A lone arginine stands on a loop at one end of an otherwise helical binding site on the target, a bacterial GatB/YqeY domain-containing protein. The binder is an 84-residue helical minibinder. All structures and binding outcomes here come from computation, not measurement.

Target sequence: MLTKKTFEDALHDAMRQKDETAKNTYKILLSSIKMLEIEKGIIADDVIIQGILQKEIKMRRESINEFLKGDRSDLIKLAEIEIALLEKFLPVQMSEEDIKKAVADAIKETGALLPSDMGKVMKVLVPKLAGQASADRISSAVRSLLS

Starting binder, the first working design: MSERRERVVRKLEEIIKELKKYKVKTPKEALIILRDLIRRYAVDVSPEDLREMLKIIREAFPKLKSNPRAALDFVEELLKALKS

A model of the two together, with the target as the first chain:
């Protein structure tokens, strides 16, 4: 169960170990929790914090796409380390191979043939794989297998 | 200019100085890194100062996106927007 304290403790450990990348990553995560709590007038619970983690990972993957355009391998390496640090706090994620197997089964089950059938495949898969694969990873695999 | 606004502007100027160390090549790179720097420092900022900081950023953001100049000119345009 994730709380704000989980990441306050992680930040403290990163400071003690003088791990600058981890320190900055946990500061950013704590700031995201703080900003959401201020905006919505709530205390972030485990579910909200898991959503923030996934959003932070998605933002970094989008940043990597921009850094690739500029050949910024230094920034890409930092972002990849940050993603790995954040992923440690999420439930075990399905491998790409396991997602493809689940997608193939759902395609067979729904009778989907064309990319236009993606909606009915997603209706089956998203609830089935919730917490184990992000909707973005599922949709990418569905699009790939129906193309 | 209020004491809160002055304090926030000084903090943002420090953040922009740090941004220059990344030698950003495009406005998009600069905005990505600026966002991260603000969030990194925001952990120690009061809620009221954070709200003011976010207000200033939101007001400046459209001006920053419309400027096609080099990354250095982007930093100068951001500083101008923060002081207006």
């Amino acid at each position: 169960m994730l709380t704000k304290k989980t990441f306050e403790d992680a930040l403290h450990d990163a400071m003690r170990q003088k791990d600058e990348t981890a320190k900055n990553t946990y500061k950013i995560l704590l700031s995201s929790i703080k900003m959401l709590e201020i905006e919505k007038g709530i205390i972030a619970d485990d579910v909200i914090i898991q959503g923030i983690l996934q959003k932070e990972i998605k933002m970094r993957r989008e940043s990597i796409n921009e850094f690739l355009k500029g050949d910024r391998s230094d920034l890409i390496k930092l972002a990849e380390i940050e993603i790995a640090l954040l992923e440690k706090f999420l439930p075990v994620q399905m491998s790409e191979e396991d997602i493809k197997k689940a997608v193939a089964d759902a395609i067979k089950e729904t009778g989907a043939l064309l990319p236009s059938d993606m909606g009915k495949v997603m209706k089956v898969l998203v609830p089935k794989l919730a917490g184990q694969a992000s909707a973005d990873r599922i949709s990418s695999a569905v699009r790939s297998l129906l193309s | 200019m209020s004491e809160r606004r002055e304090r926030v502007v000084r903090k943002l100027e420090e953040i922009i100085k740090e941004l220059k160390k990344y030698k950003v090549k495009t406005p998009k790179e600069a905005l990505i890194i600026l966002r991260d720097l603000i969030r990194r420092y925001a952990v120690d900022v009061s809620p009221e100062d954070l709200r003011e900081m976010l207000k200033i950023i939101r007001e400046a953001f459209p001006k920053l996106k419309s400027n096609p100049r080099a990354a250095l000119d982007f930093v100068e345009e951001l500083l101008k927007a923060l002081k207006s």

## Step 1: position 39

Q: Binder R39 lies against target I28 and M59, hydrogen-bonds to S31 and S32, and forms a salt bridge with E56 near the positive R60. What does R39K do?

A: Predicted binding is stronger, and the edit joins the working design. Lysine keeps the I28, S31 and E56 contacts and meets M35. It may help by preserving the salt bridge while avoiding R60, which now pairs with binder D36.

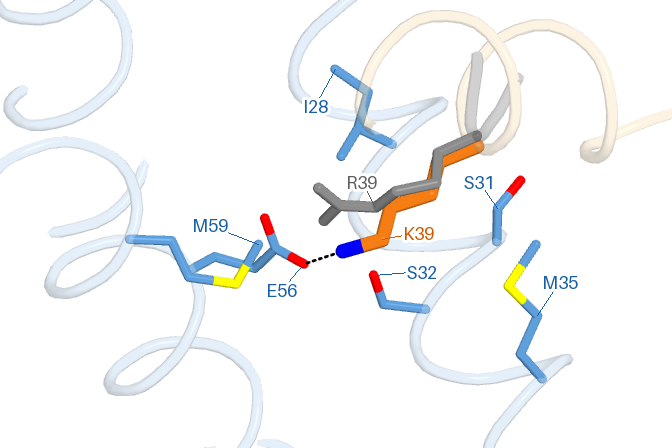
R39K beside target I28, S31, S32, M35, E56 and M59, with the old side chain gray, the new orange and target residues blue. Each close-up shows one of several predicted models, with close polar atoms joined by dashes; the description keeps to bonds found in a majority of the models.

## Step 2: position 33

Q: Binder I33 only grazes target L75. How does I33E fare?

A: The score is essentially unchanged, so I33 stays. Glutamate brushes target F67 and L75, probably too lightly for its charge to matter.

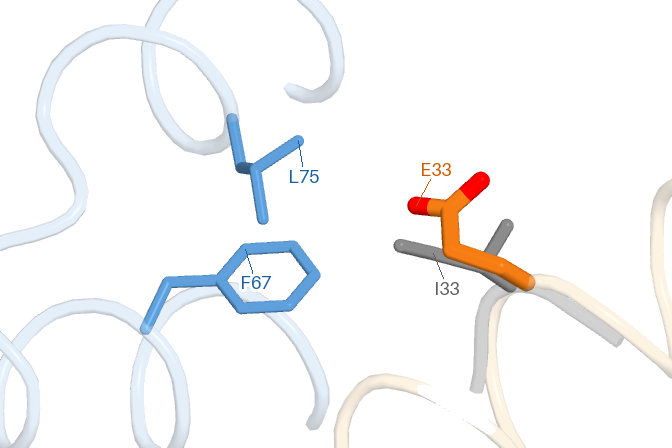
I33E with target F67 and L75.

## Step 3: position 44

Q: Binder D44, on a loop, makes slight contact with target K34. What comes of D44E?

A: Predicted binding holds level, and D44 remains. The longer acid still only skims K34 and forms no salt bridge.

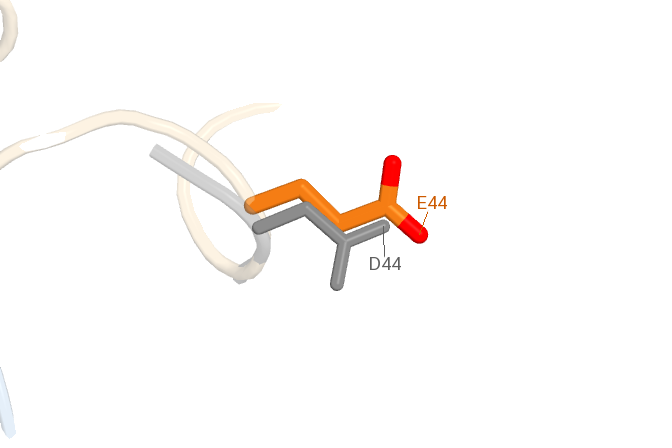
D44E, with no target residue near enough to draw.

## Step 4: positions 40, 43 and 45

Q: Binder R40 touches target N24 and I28, hydrogen-bonding to N24. V43 rests on target K27 and makes backbone hydrogen bonds to S31 and K34, and V45 makes one to K34. What about R40L+V43F+V45R?

A: The trio scores about the same and is set aside. Leucine meets target N24 and K27 without the hydrogen bond, phenylalanine reaches L11 and L30, and the backbone bonds persist. Gains and losses could be cancelling.

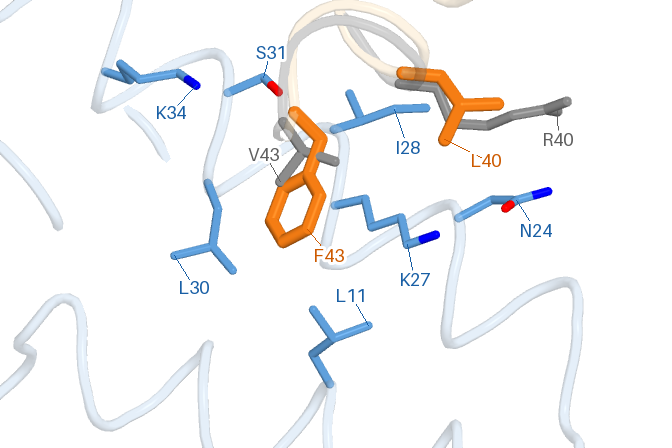
V43F and R40L among target L11, N24, K27, I28, L30, S31 and K34.

## Step 5: position 32

Q: Binder I32 sits against target S63, E66 and F67. What follows from I32A?

A: Predicted binding hardly moves, and I32 is retained. Alanine has only glancing contact with S63 and F67, so this patch apparently contributes less than it seems to.

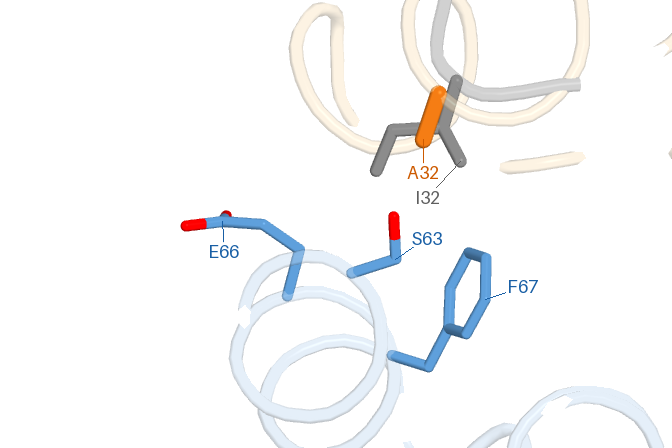
I32A opposite target S63, E66 and F67.

## Step 6: position 36

Q: Binder D36 touches target I28 and pairs with R60, close to the acidic E56 and E82. How does D36N compare?

A: It ties, so D36 stays. Asparagine keeps the I28 contact, and losing the charge plausibly removes attraction and repulsion in similar measure.

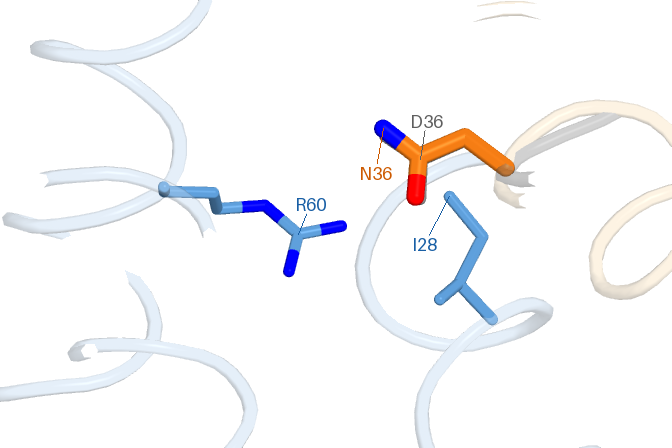
D36N with target I28 and R60.

## Step 7: position 22

Q: Binder Y22 leans on target L75 and has a backbone hydrogen bond to the loop arginine, R72. What does Y22R bring?

A: There is no clear change in predicted binding, and Y22 remains. The new arginine has no lasting target contact, which suggests that this edge is dispensable.

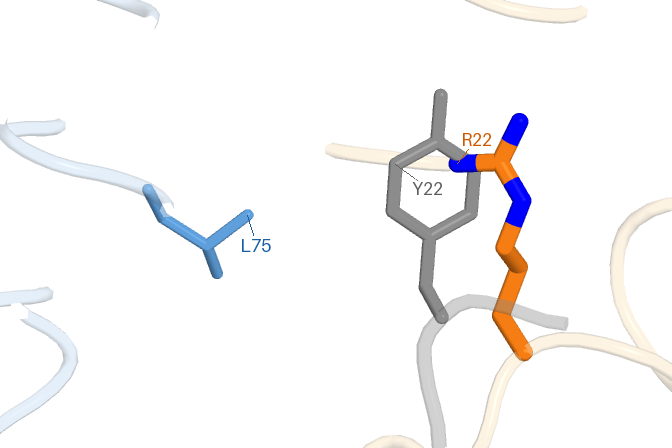
Y22R near target L75.

## Step 8: positions 39, 42 and 50

Q: Binder K39 contacts target I28, S31, M35 and E56. A42 makes a backbone hydrogen bond to target K34, and L50 nestles against K34, M35 and I38. How does K39R+A42L+L50A fare?

A: This variant is inferior by the score and is dropped. Arginine again lies near target R60, L42 adds contact with M35, and A50 retains only M35. Undoing step 1 probably hurts, and lost packing at position 50 may too, but the effects cannot be separated.

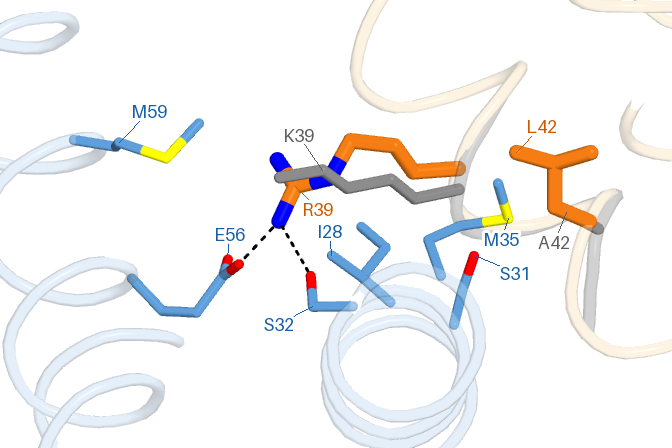
K39R and A42L with target I28, S31, S32, M35, E56 and M59.

## Step 9: position 39

Q: Binder K39 spans target I28, S31 and M35 and pairs with E56. What happens with K39S?

A: Predicted binding is weaker, so lysine stays. Serine keeps I28 and the backbone bond to S31 but loses M35 and E56. Binder R35 takes over E56, though near target R60. The position seems to need both reach and a well-placed positive charge.

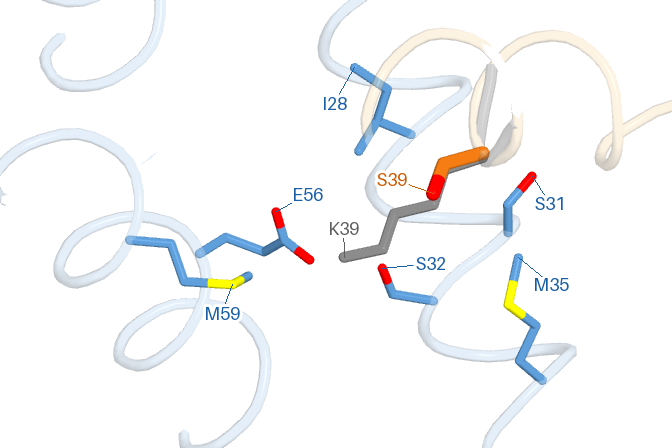
K39S facing target I28, S31, S32, M35, E56 and M59.

## Step 10: position 44

Q: Binder D44 is at the fringe of target K34. What is the effect of D44N?

A: The score stays about even, and the edit is not kept. Asparagine is just as loosely engaged, so charge here appears unimportant.

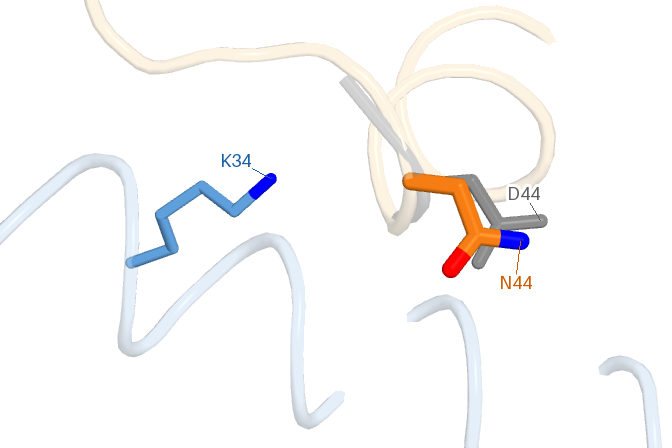
D44N beside target K34.

## Step 11: position 40

Q: Binder R40 lies on target N24 and I28, with a hydrogen bond to N24. What does R40I do?

A: The result is superior by the score, and I40 enters the working design. Isoleucine covers both residues without that bond, while binder K39 settles against target S31. A compact hydrophobic side chain may suit I28 better than a flexible cation close to target K27.

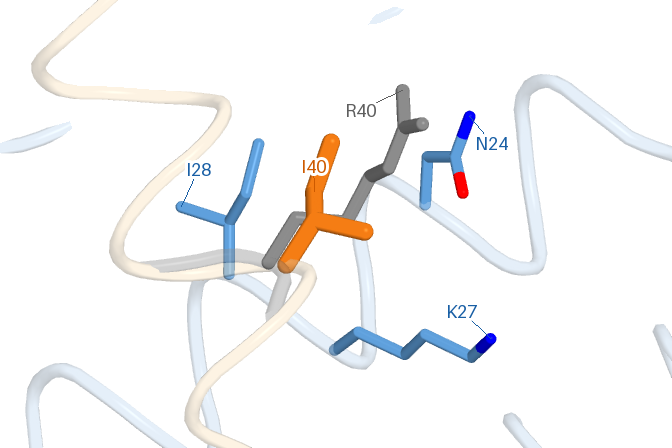
R40I with target N24, K27 and I28.

## Step 12: position 35

Q: Binder R35 rests on target M59 and hydrogen-bonds to S63. How does R35G turn out?

A: Predicted binding is much the same, and R35 is retained. Glycine holds no steady target contact, so the arginine's interactions seem to add little.

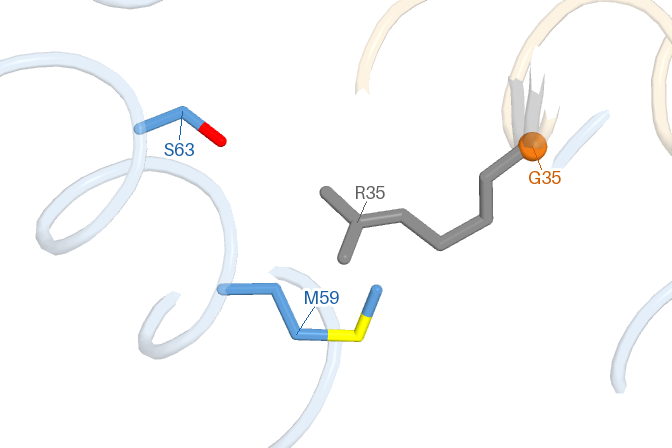
R35G opposite target M59 and S63.

## Step 13: positions 36, 71 and 82

Q: Binder D36 touches target I28 and pairs with R60 near E56 and E82, while binder A71 and L82 have no steady target contact. What comes of D36N+A71K+L82F?

A: Together they give stronger predicted binding, and all three are carried forward. N36 keeps I28 and hydrogen-bonds to R60 without facing the acids with a like charge. K71 and F82 remain off the interface. D36N alone made no difference in an earlier design, so no single edit can take the credit.

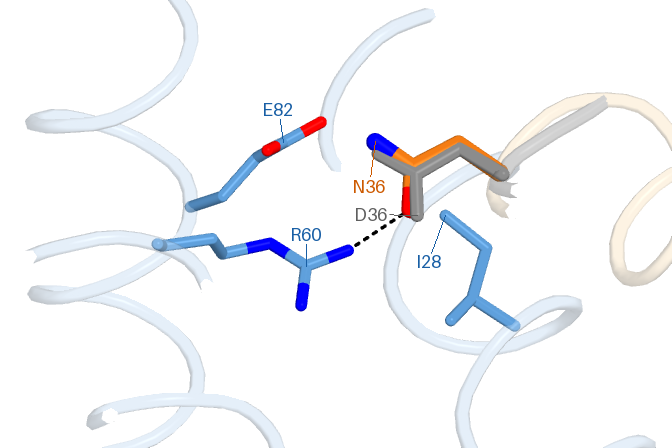
D36N with target I28, R60 and E82.

## Step 14: position 43

Q: Binder V43 lies against target K27, with backbone hydrogen bonds to S31 and K34. What about V43A?

A: By the score it is a draw, and V43 stays. Alanine keeps K27 and S31 but loses the K34 bond. A new salt bridge from binder D44 to target K27 may compensate.

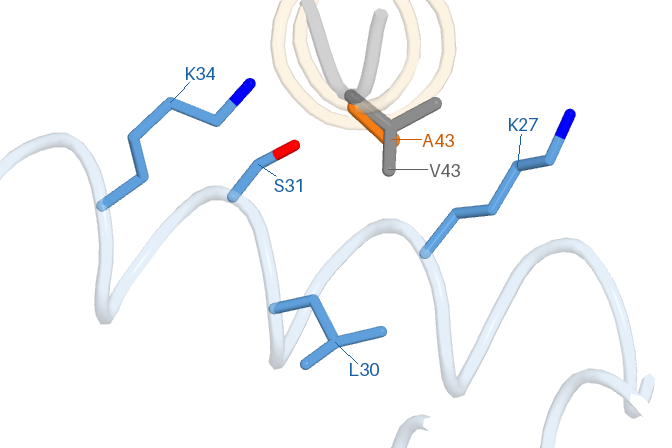
V43A among target K27, L30, S31 and K34.

## Step 15: positions 40, 45 and 50

Q: Binder I40 covers target N24 and I28, V45 makes a backbone hydrogen bond to K34, and L50 meets K34 and M35. How does I40L+V45M+L50V compare?

A: Predicted binding is comparable, and the working design stands. L40 adds target K27, M45 keeps the backbone bond, and V50 trades K34 for I38. These swaps preserve hydrophobic character, which may explain the tolerance.

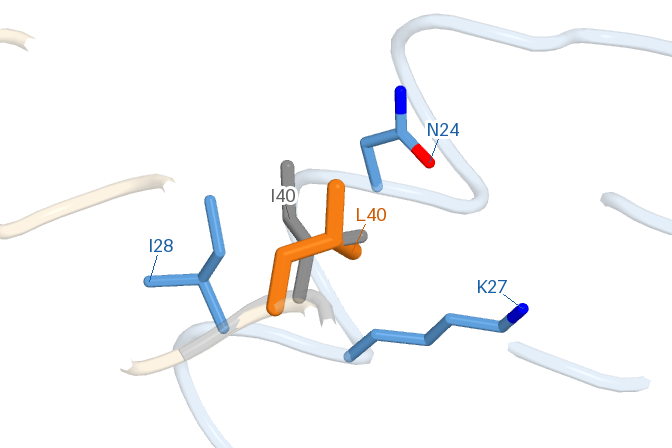
I40L with target N24, K27 and I28.

## Step 16: position 67

Q: Binder N67 sits in a loop with no steady target contact. What does N67V do?

A: Predicted binding is far weaker, and the edit is discarded. Valine also stays off the target, although binder N36 loses its bond to target R60 and other contacts shift. The contacts do not explain so large a drop. Perhaps asparagine supports a loop shape that branched valine disturbs.

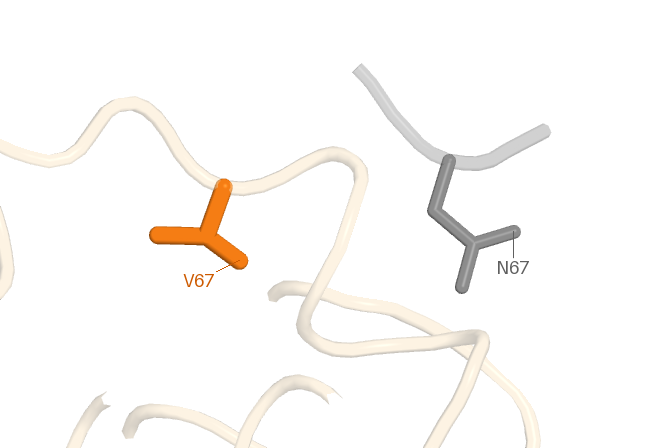
N67V, with the old binder laid onto the new pose and no target residue near enough to draw.

## What the target wants

The best design is the one from step 13, carrying D36N+R39K+R40I+A71K+L82F. It is far superior to the start by the score, and its interface is confidently predicted.

Final binder: MSERRERVVRKLEEIIKELKKYKVKTPKEALIILRNLIKIYAVDVSPEDLREMLKIIREAFPKLKSNPRAKLDFVEELLKAFKS

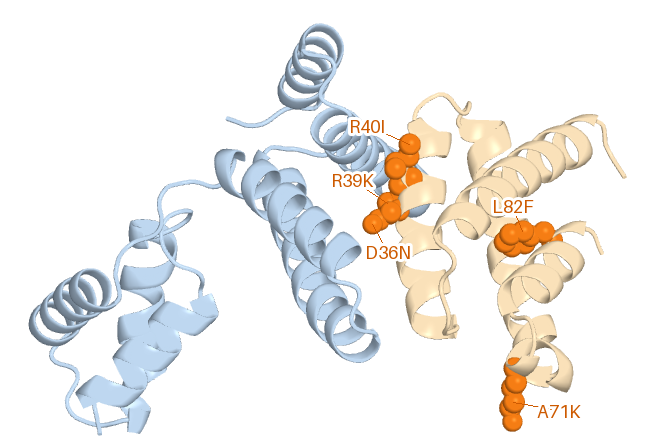
The final complex, with the target pale blue, the binder pale orange and side chains that differ from the start as orange spheres.

The predictions favor a binder helix centered on target I28 and S31. Position 39 does best with lysine, which lies on I28 and M35 and pairs with E56. Position 40 favors a compact hydrophobic residue, such as isoleucine, over N24 and I28. At position 36, neutral asparagine can hydrogen-bond to target R60, though the predicted gain appears only in the design that also has binder K71 and F82.

Backbone hydrogen bonds from binder positions 42, 43 and 45 hold target K34 through most side-chain changes, and leucine or valine at position 50 covers target M35. Binder positions 22, 32, 33, 35, 43 and 44 each tolerate the single edits tried. The predictions argue against arginine or serine at position 39, call for caution with alanine at 50, and strongly disfavor valine in place of binder N67.